# RlpA minibinder: substitutions across the helix 3 and helix 4 interface

## Sequences and site

The target was the probable endolytic peptidoglycan transglycosylase RlpA from Actinomycetota, possibly a single domain of it. Enzymes of this kind cut the glycan strands of the bacterial cell wall. The binder was a 93-residue minibinder.

Target sequence: MGLPPGFASTGVTFEGVASWYGPGFEGNLTANGEIFDPSKFTAASKELPFGTWLYVEFQGRGVIVRINDRGPYADGRVIDLSQAAAEAIGMSGVGWVTIEILVKT

Starting binder sequence: RLPRLVDLFTDDEIVELVFADDPEFERRLEEIVRARVGDEESFRRYLATARAVFTSLREFYQEAAKYQSREALRGEVIKDAKTAFDLLQPAVD

No laboratory measurements were made: structures and binding outcomes alike were computed.

The binder met the target through helices 3 and 4 and the loop between them. On the target, the site combined an exposed aromatic, Phe50, with its neighbors Pro49 and Gly51, positive charges at Arg66, Arg70 and Lys104, and an apolar stretch that included Ile101 and Val103. Thr10 and Asn32 lay in nearby loops.

In the starting design, binder Phe60 and Tyr61 covered Phe50, while Glu76 and Asp80 formed salt bridges with Arg70. Glu59 paired with Lys104, Ala52 sat against Val103, and Leu87 and Leu88 met Ile101 and Thr10. "The parent" below means the best design so far. A design's substitutions were carried forward only when it became the new parent.

## Phe50, Arg70 and the helix 3 face

The Y61K + E63R variant was predicted to be a much weaker binder than the parent, which was kept. Tyr61 had packed on target Phe50, and Glu63 had made no steady contact. The model found no reliable placement for the variant, so its new contacts cannot be read. Lysine has no aromatic ring to set against Phe50, which may have contributed, but the two changes were not separated.

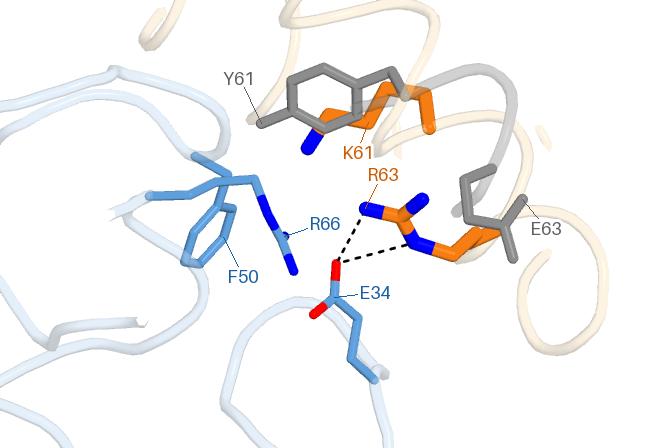
Close-up of Y61K and E63R near target Glu34, Phe50 and Arg66, with old side chains gray, new ones orange and target residues blue. Each close-up shows one of several predicted models, with close polar atoms joined by dashes; the text follows the consensus of the predictions, so the two can differ.

The predicted outcome of S56L + Q68L was a strongly destabilized complex, and neither change was kept. Ser56, on helix 3, had only grazed target Gly51 and Trp53. Gln68, in the loop after that helix, had hydrogen-bonded to the backbone of Asn32. Leucine cannot make that bond, a likely part of the loss, though the binder's position was too uncertain to show what replaced it.

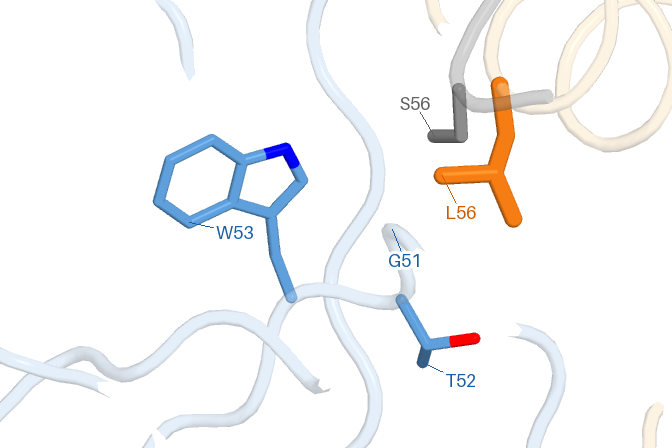
Close-up of S56L near target Gly51, Thr52 and Trp53.

Y67L + D80F + T83H, applied to the parent, was predicted to yield a far looser binder, and the parent stood. Tyr67 had touched nothing steadily, and Thr83 had packed on target Pro49. Asp80 had done the most: it packed on Pro49, hydrogen-bonded to the backbone of Phe50 and formed a salt bridge with Arg70. Phenylalanine carries no charge to offer Arg70, which probably hurt, although the three changes came together and gave no dependable pose.

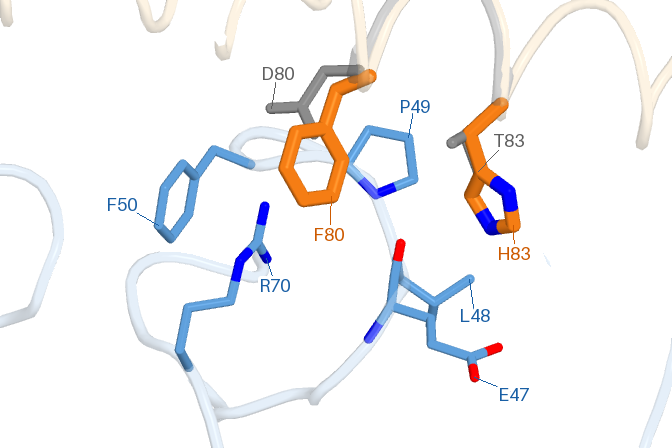
Close-up of D80F and T83H, laid onto the earlier design's pose, near target Glu47, Leu48, Pro49, Phe50 and Arg70.

Following Y61F + D80E, the complex showed badly impaired predicted binding, and the parent was retained. These were mild exchanges. Phe61 kept the ring that faced Phe50 but lost its hydroxyl, and Glu80 kept the negative charge on a longer side chain. The old contacts do not explain so large a drop. The extra length at position 80 may have suited the site poorly, but with no trustworthy pose this stays open.

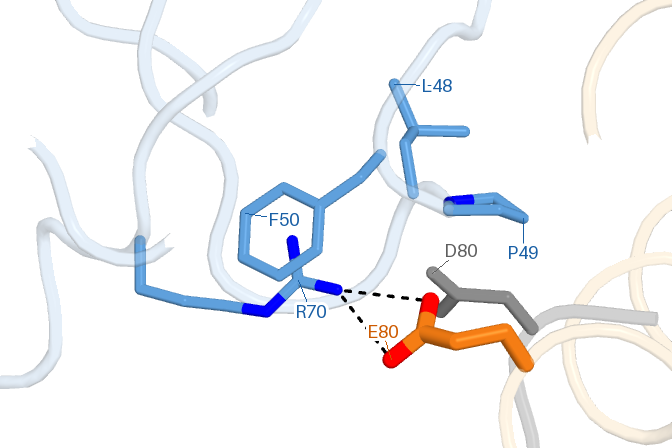
Close-up of D80E near target Leu48, Pro49, Phe50 and Arg70.

With A52V + S56R, predicted binding came out far weaker than for the parent, which remained in place. Ala52 had packed on target Val103, and Ser56 had lightly touched Gly51 and Trp53. Arginine is much larger than serine, so crowding at position 56 is a plausible cause. Valine at 52 could also have played a part, and the model placed the variant nowhere with confidence.

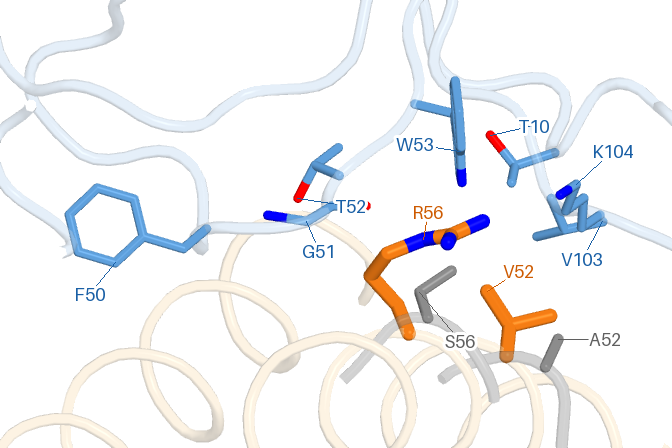
Close-up of A52V and S56R near target residues including Gly51, Trp53, Val103 and Lys104.

## Phe60 and the Pro49 edge

The F60W + A84S + L88T variant was predicted to be a much weaker binder than the parent, and it was set aside. Phe60 had been the busiest apolar residue, packing on target Asn32, Phe50, Gly51, Arg66 and Asn68. Ala84 had brushed Pro49, and Leu88 had packed on Thr10. Tryptophan is bulkier than phenylalanine and may not have fitted among so many neighbors. The pose was unreliable, and any of the three changes could have mattered.

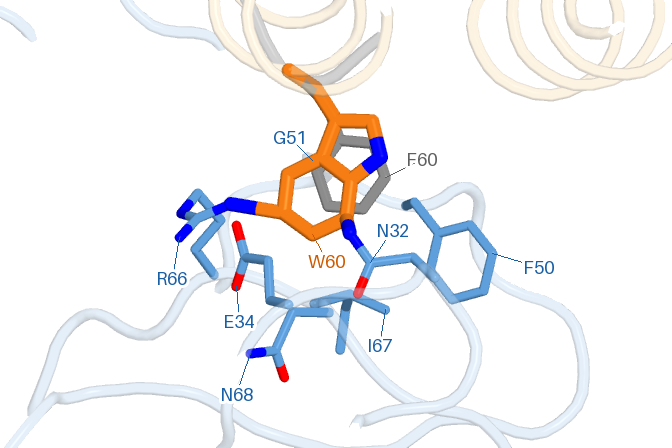
Close-up of F60W near target residues including Asn32, Phe50, Gly51, Arg66 and Asn68.

The predicted outcome of F60Y + Y61R + L87I was a heavily destabilized complex, so the parent was unchanged. Phe60 and Tyr61 had both packed on target Phe50, and Leu87 on Ile101. Arg61 brought a positive charge to a surface that already held Arg66 and Arg70, a likely handicap. Without a settled pose, the share of each substitution is unknown.

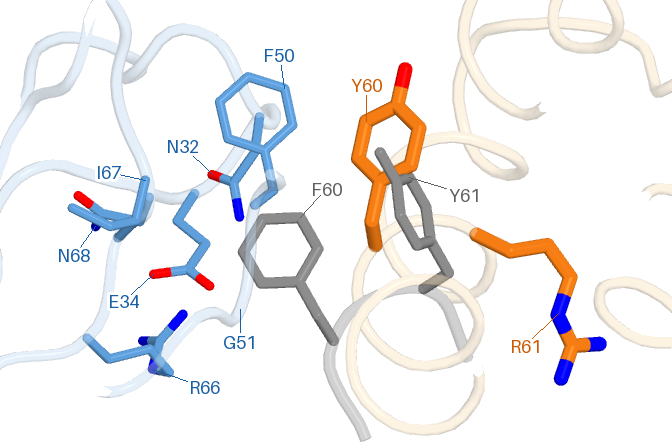
Close-up of F60Y and Y61R near target residues including Asn32, Phe50, Gly51 and Arg66.

T55I + A84F, applied to the parent, was predicted to yield a tighter binder, and it became the new parent. At position 55, on helix 3, neither threonine nor isoleucine made a steady contact. At position 84, on helix 4, alanine had only brushed target Pro49, whereas phenylalanine packed on both Pro49 and Thr52. That added apolar surface is the likelier source of the gain, but the pair was not split.

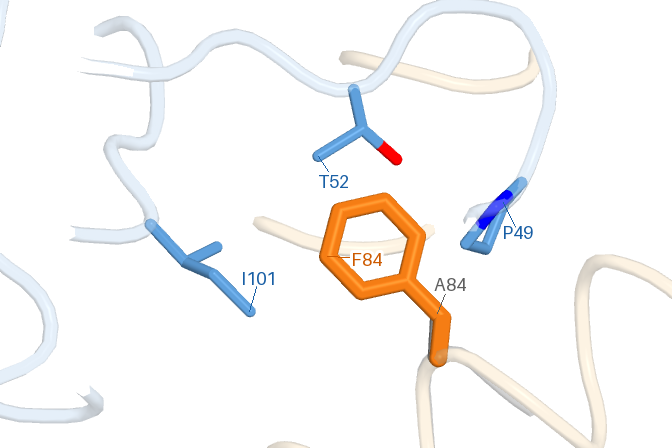
Close-up of A84F near target Pro49, Thr52 and Ile101.

## The inter-helix turn and the end of helix 4

Following Y67R, the complex showed impaired predicted binding, and the parent was kept. Position 67 lies at the end of helix 3, and neither tyrosine nor arginine reached the target steadily there. The differences appeared elsewhere: Tyr61 no longer packed on target Phe50, and Glu76 lost its salt bridge with Arg70. Those losses fit the weaker result, although the contacts do not show why a change at position 67 would cause them.

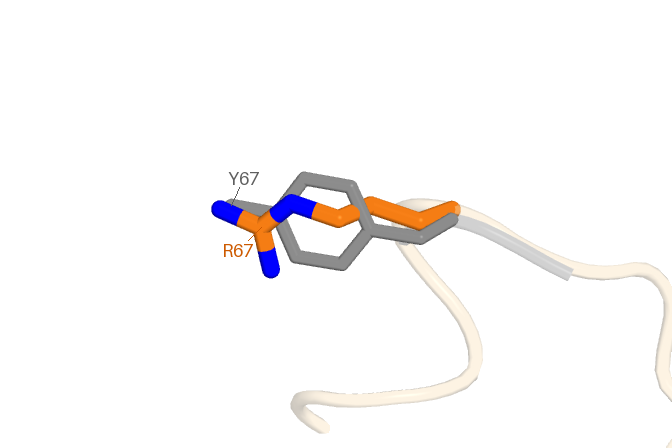
Close-up of Y67R, with the old binder laid onto the new pose and no target residue close enough to be drawn.

With E76Q, predicted binding came out far weaker than for the parent, so Glu76 stayed. Glu76, on helix 4, had packed on target Phe50 and paired with Arg70. Gln76 still packed on Phe50, but being neutral it could not form the salt bridge. Losing that charge pair probably accounts for part of the drop in this parent. Lys79 also no longer sat close to the like-charged Arg70, which by itself should not have hurt.

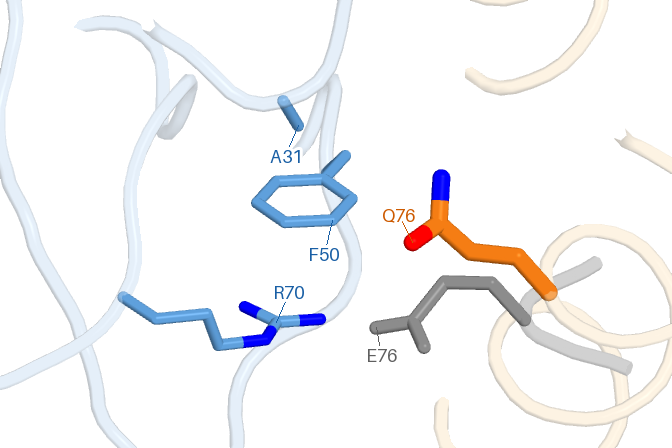
Close-up of E76Q near target Ala31, Phe50 and Arg70.

The A91L variant was predicted to be a much stronger binder than the parent, and it became the new parent. Ala91, near the far end of helix 4, had made no steady contact. Leu91 packed on target Thr10, which Leu88 already touched. This was a single substitution, so the gain belongs to it, and the larger apolar side chain probably buried more surface there.

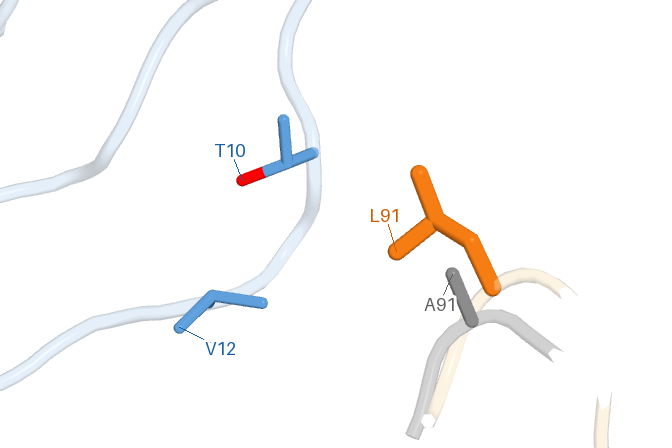
Close-up of A91L near target Thr10 and Val12.

## Ile101, Phe50 and Asn32

The predicted outcome of A52G + A64L + L87I was a greatly destabilized complex, and the parent stood. Gly52 merely grazed target Val103 and Lys104, where Ala52 had packed on Val103. Leu64 touched Asn32 as lightly as Ala64 had, and Ile87 still packed on Ile101. Ile55 now packed on Lys104. These modest shifts do not explain the size of the loss, and no single change can be blamed from this design alone.

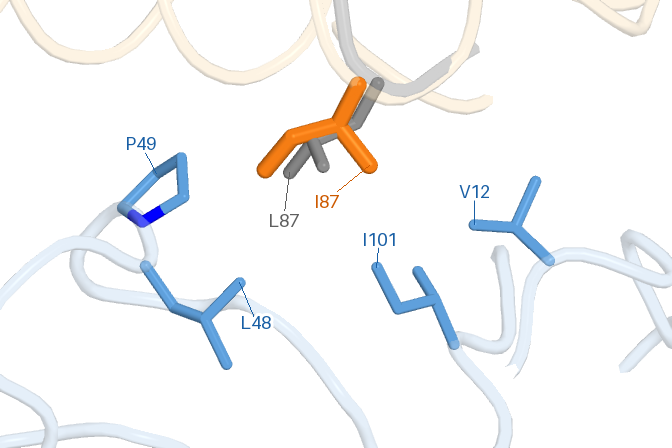
Close-up of L87I near target Val12, Leu48, Pro49 and Ile101.

F60Y + Y61V + T83L, applied to the parent, was predicted to yield a far looser binder, and none of it was carried forward. Phe60 and Tyr61 had packed on target Phe50, and Thr83 on Pro49. Valine is smaller than tyrosine and lacks its ring, so it probably covered Phe50 less well. The variant's pose was too uncertain to test that, or to separate the three changes.

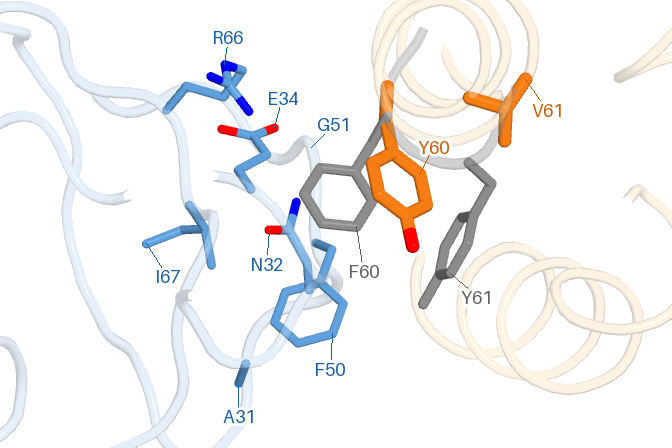
Close-up of F60Y and Y61V near target residues including Asn32, Phe50, Gly51 and Arg66.

Following F60Y + E76P + L88V, the complex showed severely impaired predicted binding, and the parent was retained. Glu76 had packed on target Phe50 and paired with Arg70, and Leu88 had packed on Thr10. Proline carries no charge and generally fits poorly within a helix, so P76 is a reasonable suspect. The other two changes remain possible contributors, since no dependable pose emerged.

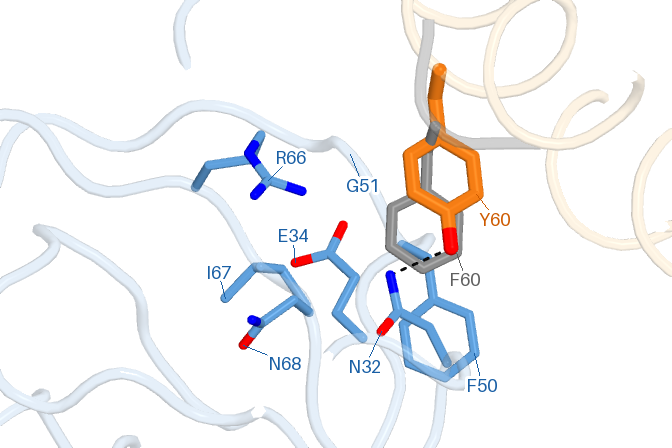
Close-up of F60Y near target residues including Asn32, Phe50, Gly51 and Arg66.

With F60H + E76K, predicted binding came out far weaker than for the parent, which was kept. His60 hydrogen-bonded to target Asn32 and still packed on Asn32, Phe50 and Gly51. Lys76 lost both the packing on Phe50 and the salt bridge with Arg70, and only grazed Ala31. Tyr61 also came away from Phe50, and Phe84 from Thr52. Reversing the charge at position 76 probably hurt, since lysine and Arg70 repel, but the effect of His60 was not isolated.

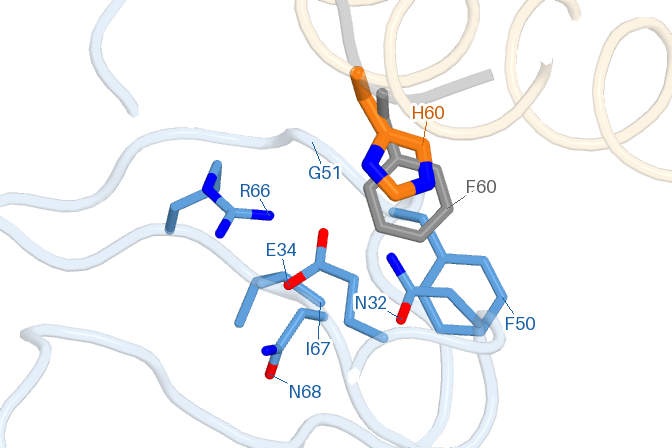
Close-up of F60H near target residues including Asn32, Phe50, Gly51 and Arg66.

## The Val103 and Lys104 edge, and back to Phe50

The A52G variant was predicted to bind about as well as the parent, and it was not adopted. Ala52 had packed on target Val103, whereas Gly52 only skimmed Val103 and Lys104. Ile55 meanwhile gained packing on Lys104, which may have offset the small loss.

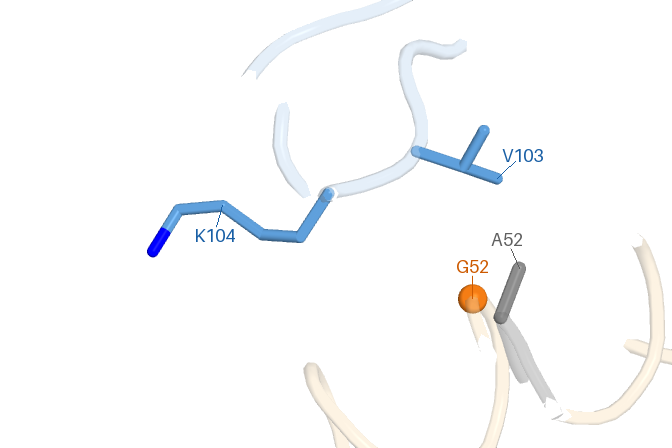
Close-up of A52G near target Val103 and Lys104.

The predicted outcome of L57H was a markedly destabilized complex, so Leu57 stayed. It had lightly touched target Pro49 and Phe50, while His57 touched only Phe50. Nearby, Glu59 lost a hydrogen bond to Trp53. Histidine is more polar than leucine and probably suited this apolar spot less well, though such slight contacts hardly account for the full drop.

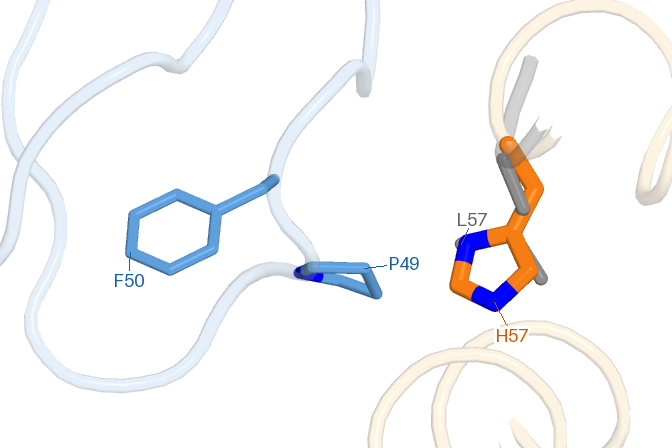
Close-up of L57H near target Pro49 and Phe50.

F60A + Y67R + E76Q, applied to the parent, was predicted to yield a tighter binder, and it became the new parent. Ala60 gave up most of the packing of Phe60 but kept contact with target Phe50, and its backbone hydrogen-bonded to Asn32. Arg67 now packed on Leu29 and hydrogen-bonded to the backbone of Gly33. Gln76 only brushed Phe50 and Arg70. Ser56 gained packing on Gly51, and Glu63 on Glu34, while Glu59 lost its bonds to Trp53 and Lys104. The new contacts of Arg67 may have outweighed these losses. Y67R and E76Q had each been predicted to weaken an earlier parent, so their effects appear to depend on context, and the three were not separated here.

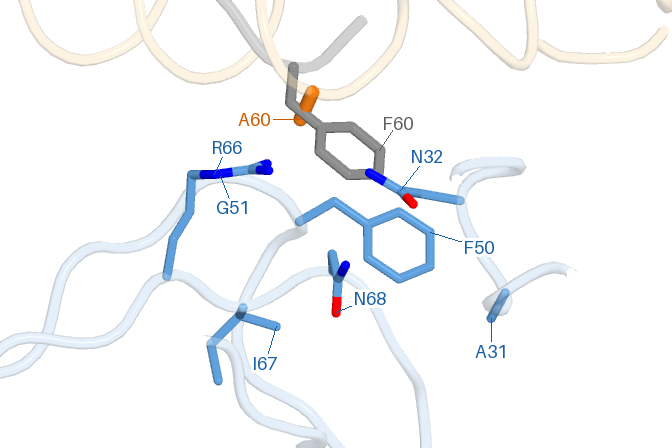
Close-up of F60A near target residues including Asn32, Phe50, Gly51 and Arg66.

Following A52G + E71A + V77L, the complex showed essentially unchanged predicted binding, and the parent was kept. Gly52 again lost the packing on target Val103, and positions 71 and 77 made no steady contact before or after. Arg51 gained a hydrogen bond to the backbone of Thr105, Ile55 packed on Lys104, and Glu59 bonded to Trp53. Against that, Ser56 left Gly51, Glu63 left Glu34, and the backbone bond from Ala60 to Asn32 disappeared. Gains and losses may roughly have cancelled.

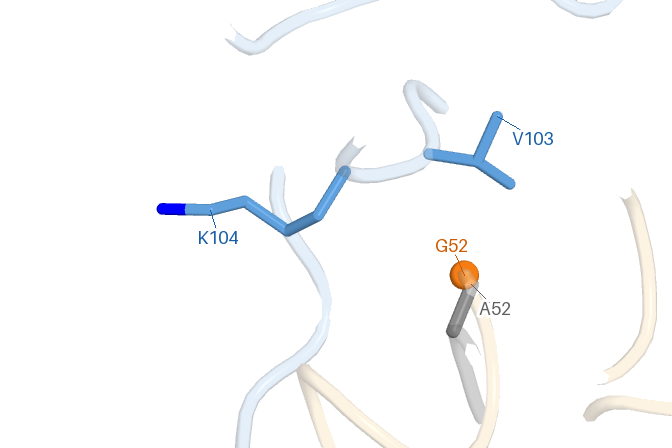
Close-up of A52G near target Val103 and Lys104.

## The final design

The best design overall was the one carrying T55I, F60A, Y67R, E76Q, A84F and A91L together. It was predicted to bind far more strongly than the starting design.

Final binder sequence: RLPRLVDLFTDDEIVELVFADDPEFERRLEEIVRARVGDEESFRRYLATARAVFISLREAYQEAAKRQSREALRGQVIKDAKTFFDLLQPLVD

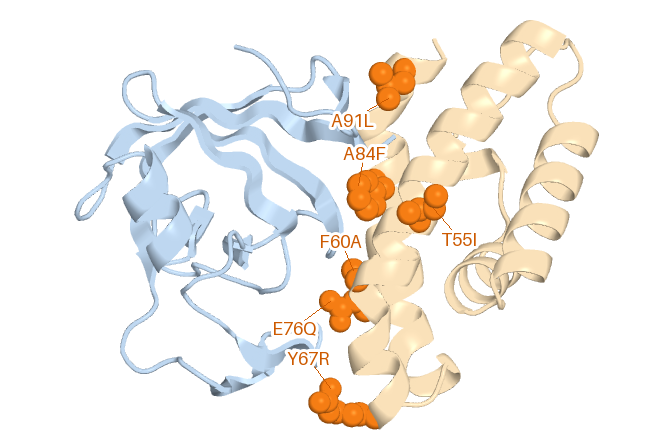
The whole final complex, with the target pale blue, the binder pale orange and the side chains that differ from the start shown as orange spheres.

## What this target wants from a binder

The predictions favor apolar side chains along helix 4 where it meets target Pro49, Thr52, Ile101 and Thr10. Leucine at 91 has the clearest support, because it was tested alone. Phenylalanine at 84 is a good candidate, though it arrived with T55I. Leucines at 87 and 88 held their contacts in the final model, and every design that replaced either was predicted to be much weaker, always alongside other changes.

Around target Phe50, the predictions favor keeping Tyr61. Lysine, arginine, valine and even phenylalanine there all accompanied large predicted losses, though never alone. Position 60 seems to prefer a small residue: alanine came with a gain, while tryptophan, tyrosine and histidine came with losses, again in combinations. Leu57 is best left apolar, and Ser56 small.

For target Arg70, Asp80 is the acid to keep, since it held its salt bridge and its bond to the Phe50 backbone in the final model. Glu76 is less clear-cut: glutamine was harmful alone but tolerated beside F60A and Y67R, whereas lysine and proline appeared only in much weaker designs. Arginine at 67 is likewise worth using only in that combined setting, where it reached Leu29 and Gly33. Position 52 is forgiving, as glycine there changed little.

What to avoid, on these predictions, is added positive charge facing Arg66 and Arg70, bulk at position 56, and polar replacements on the apolar face.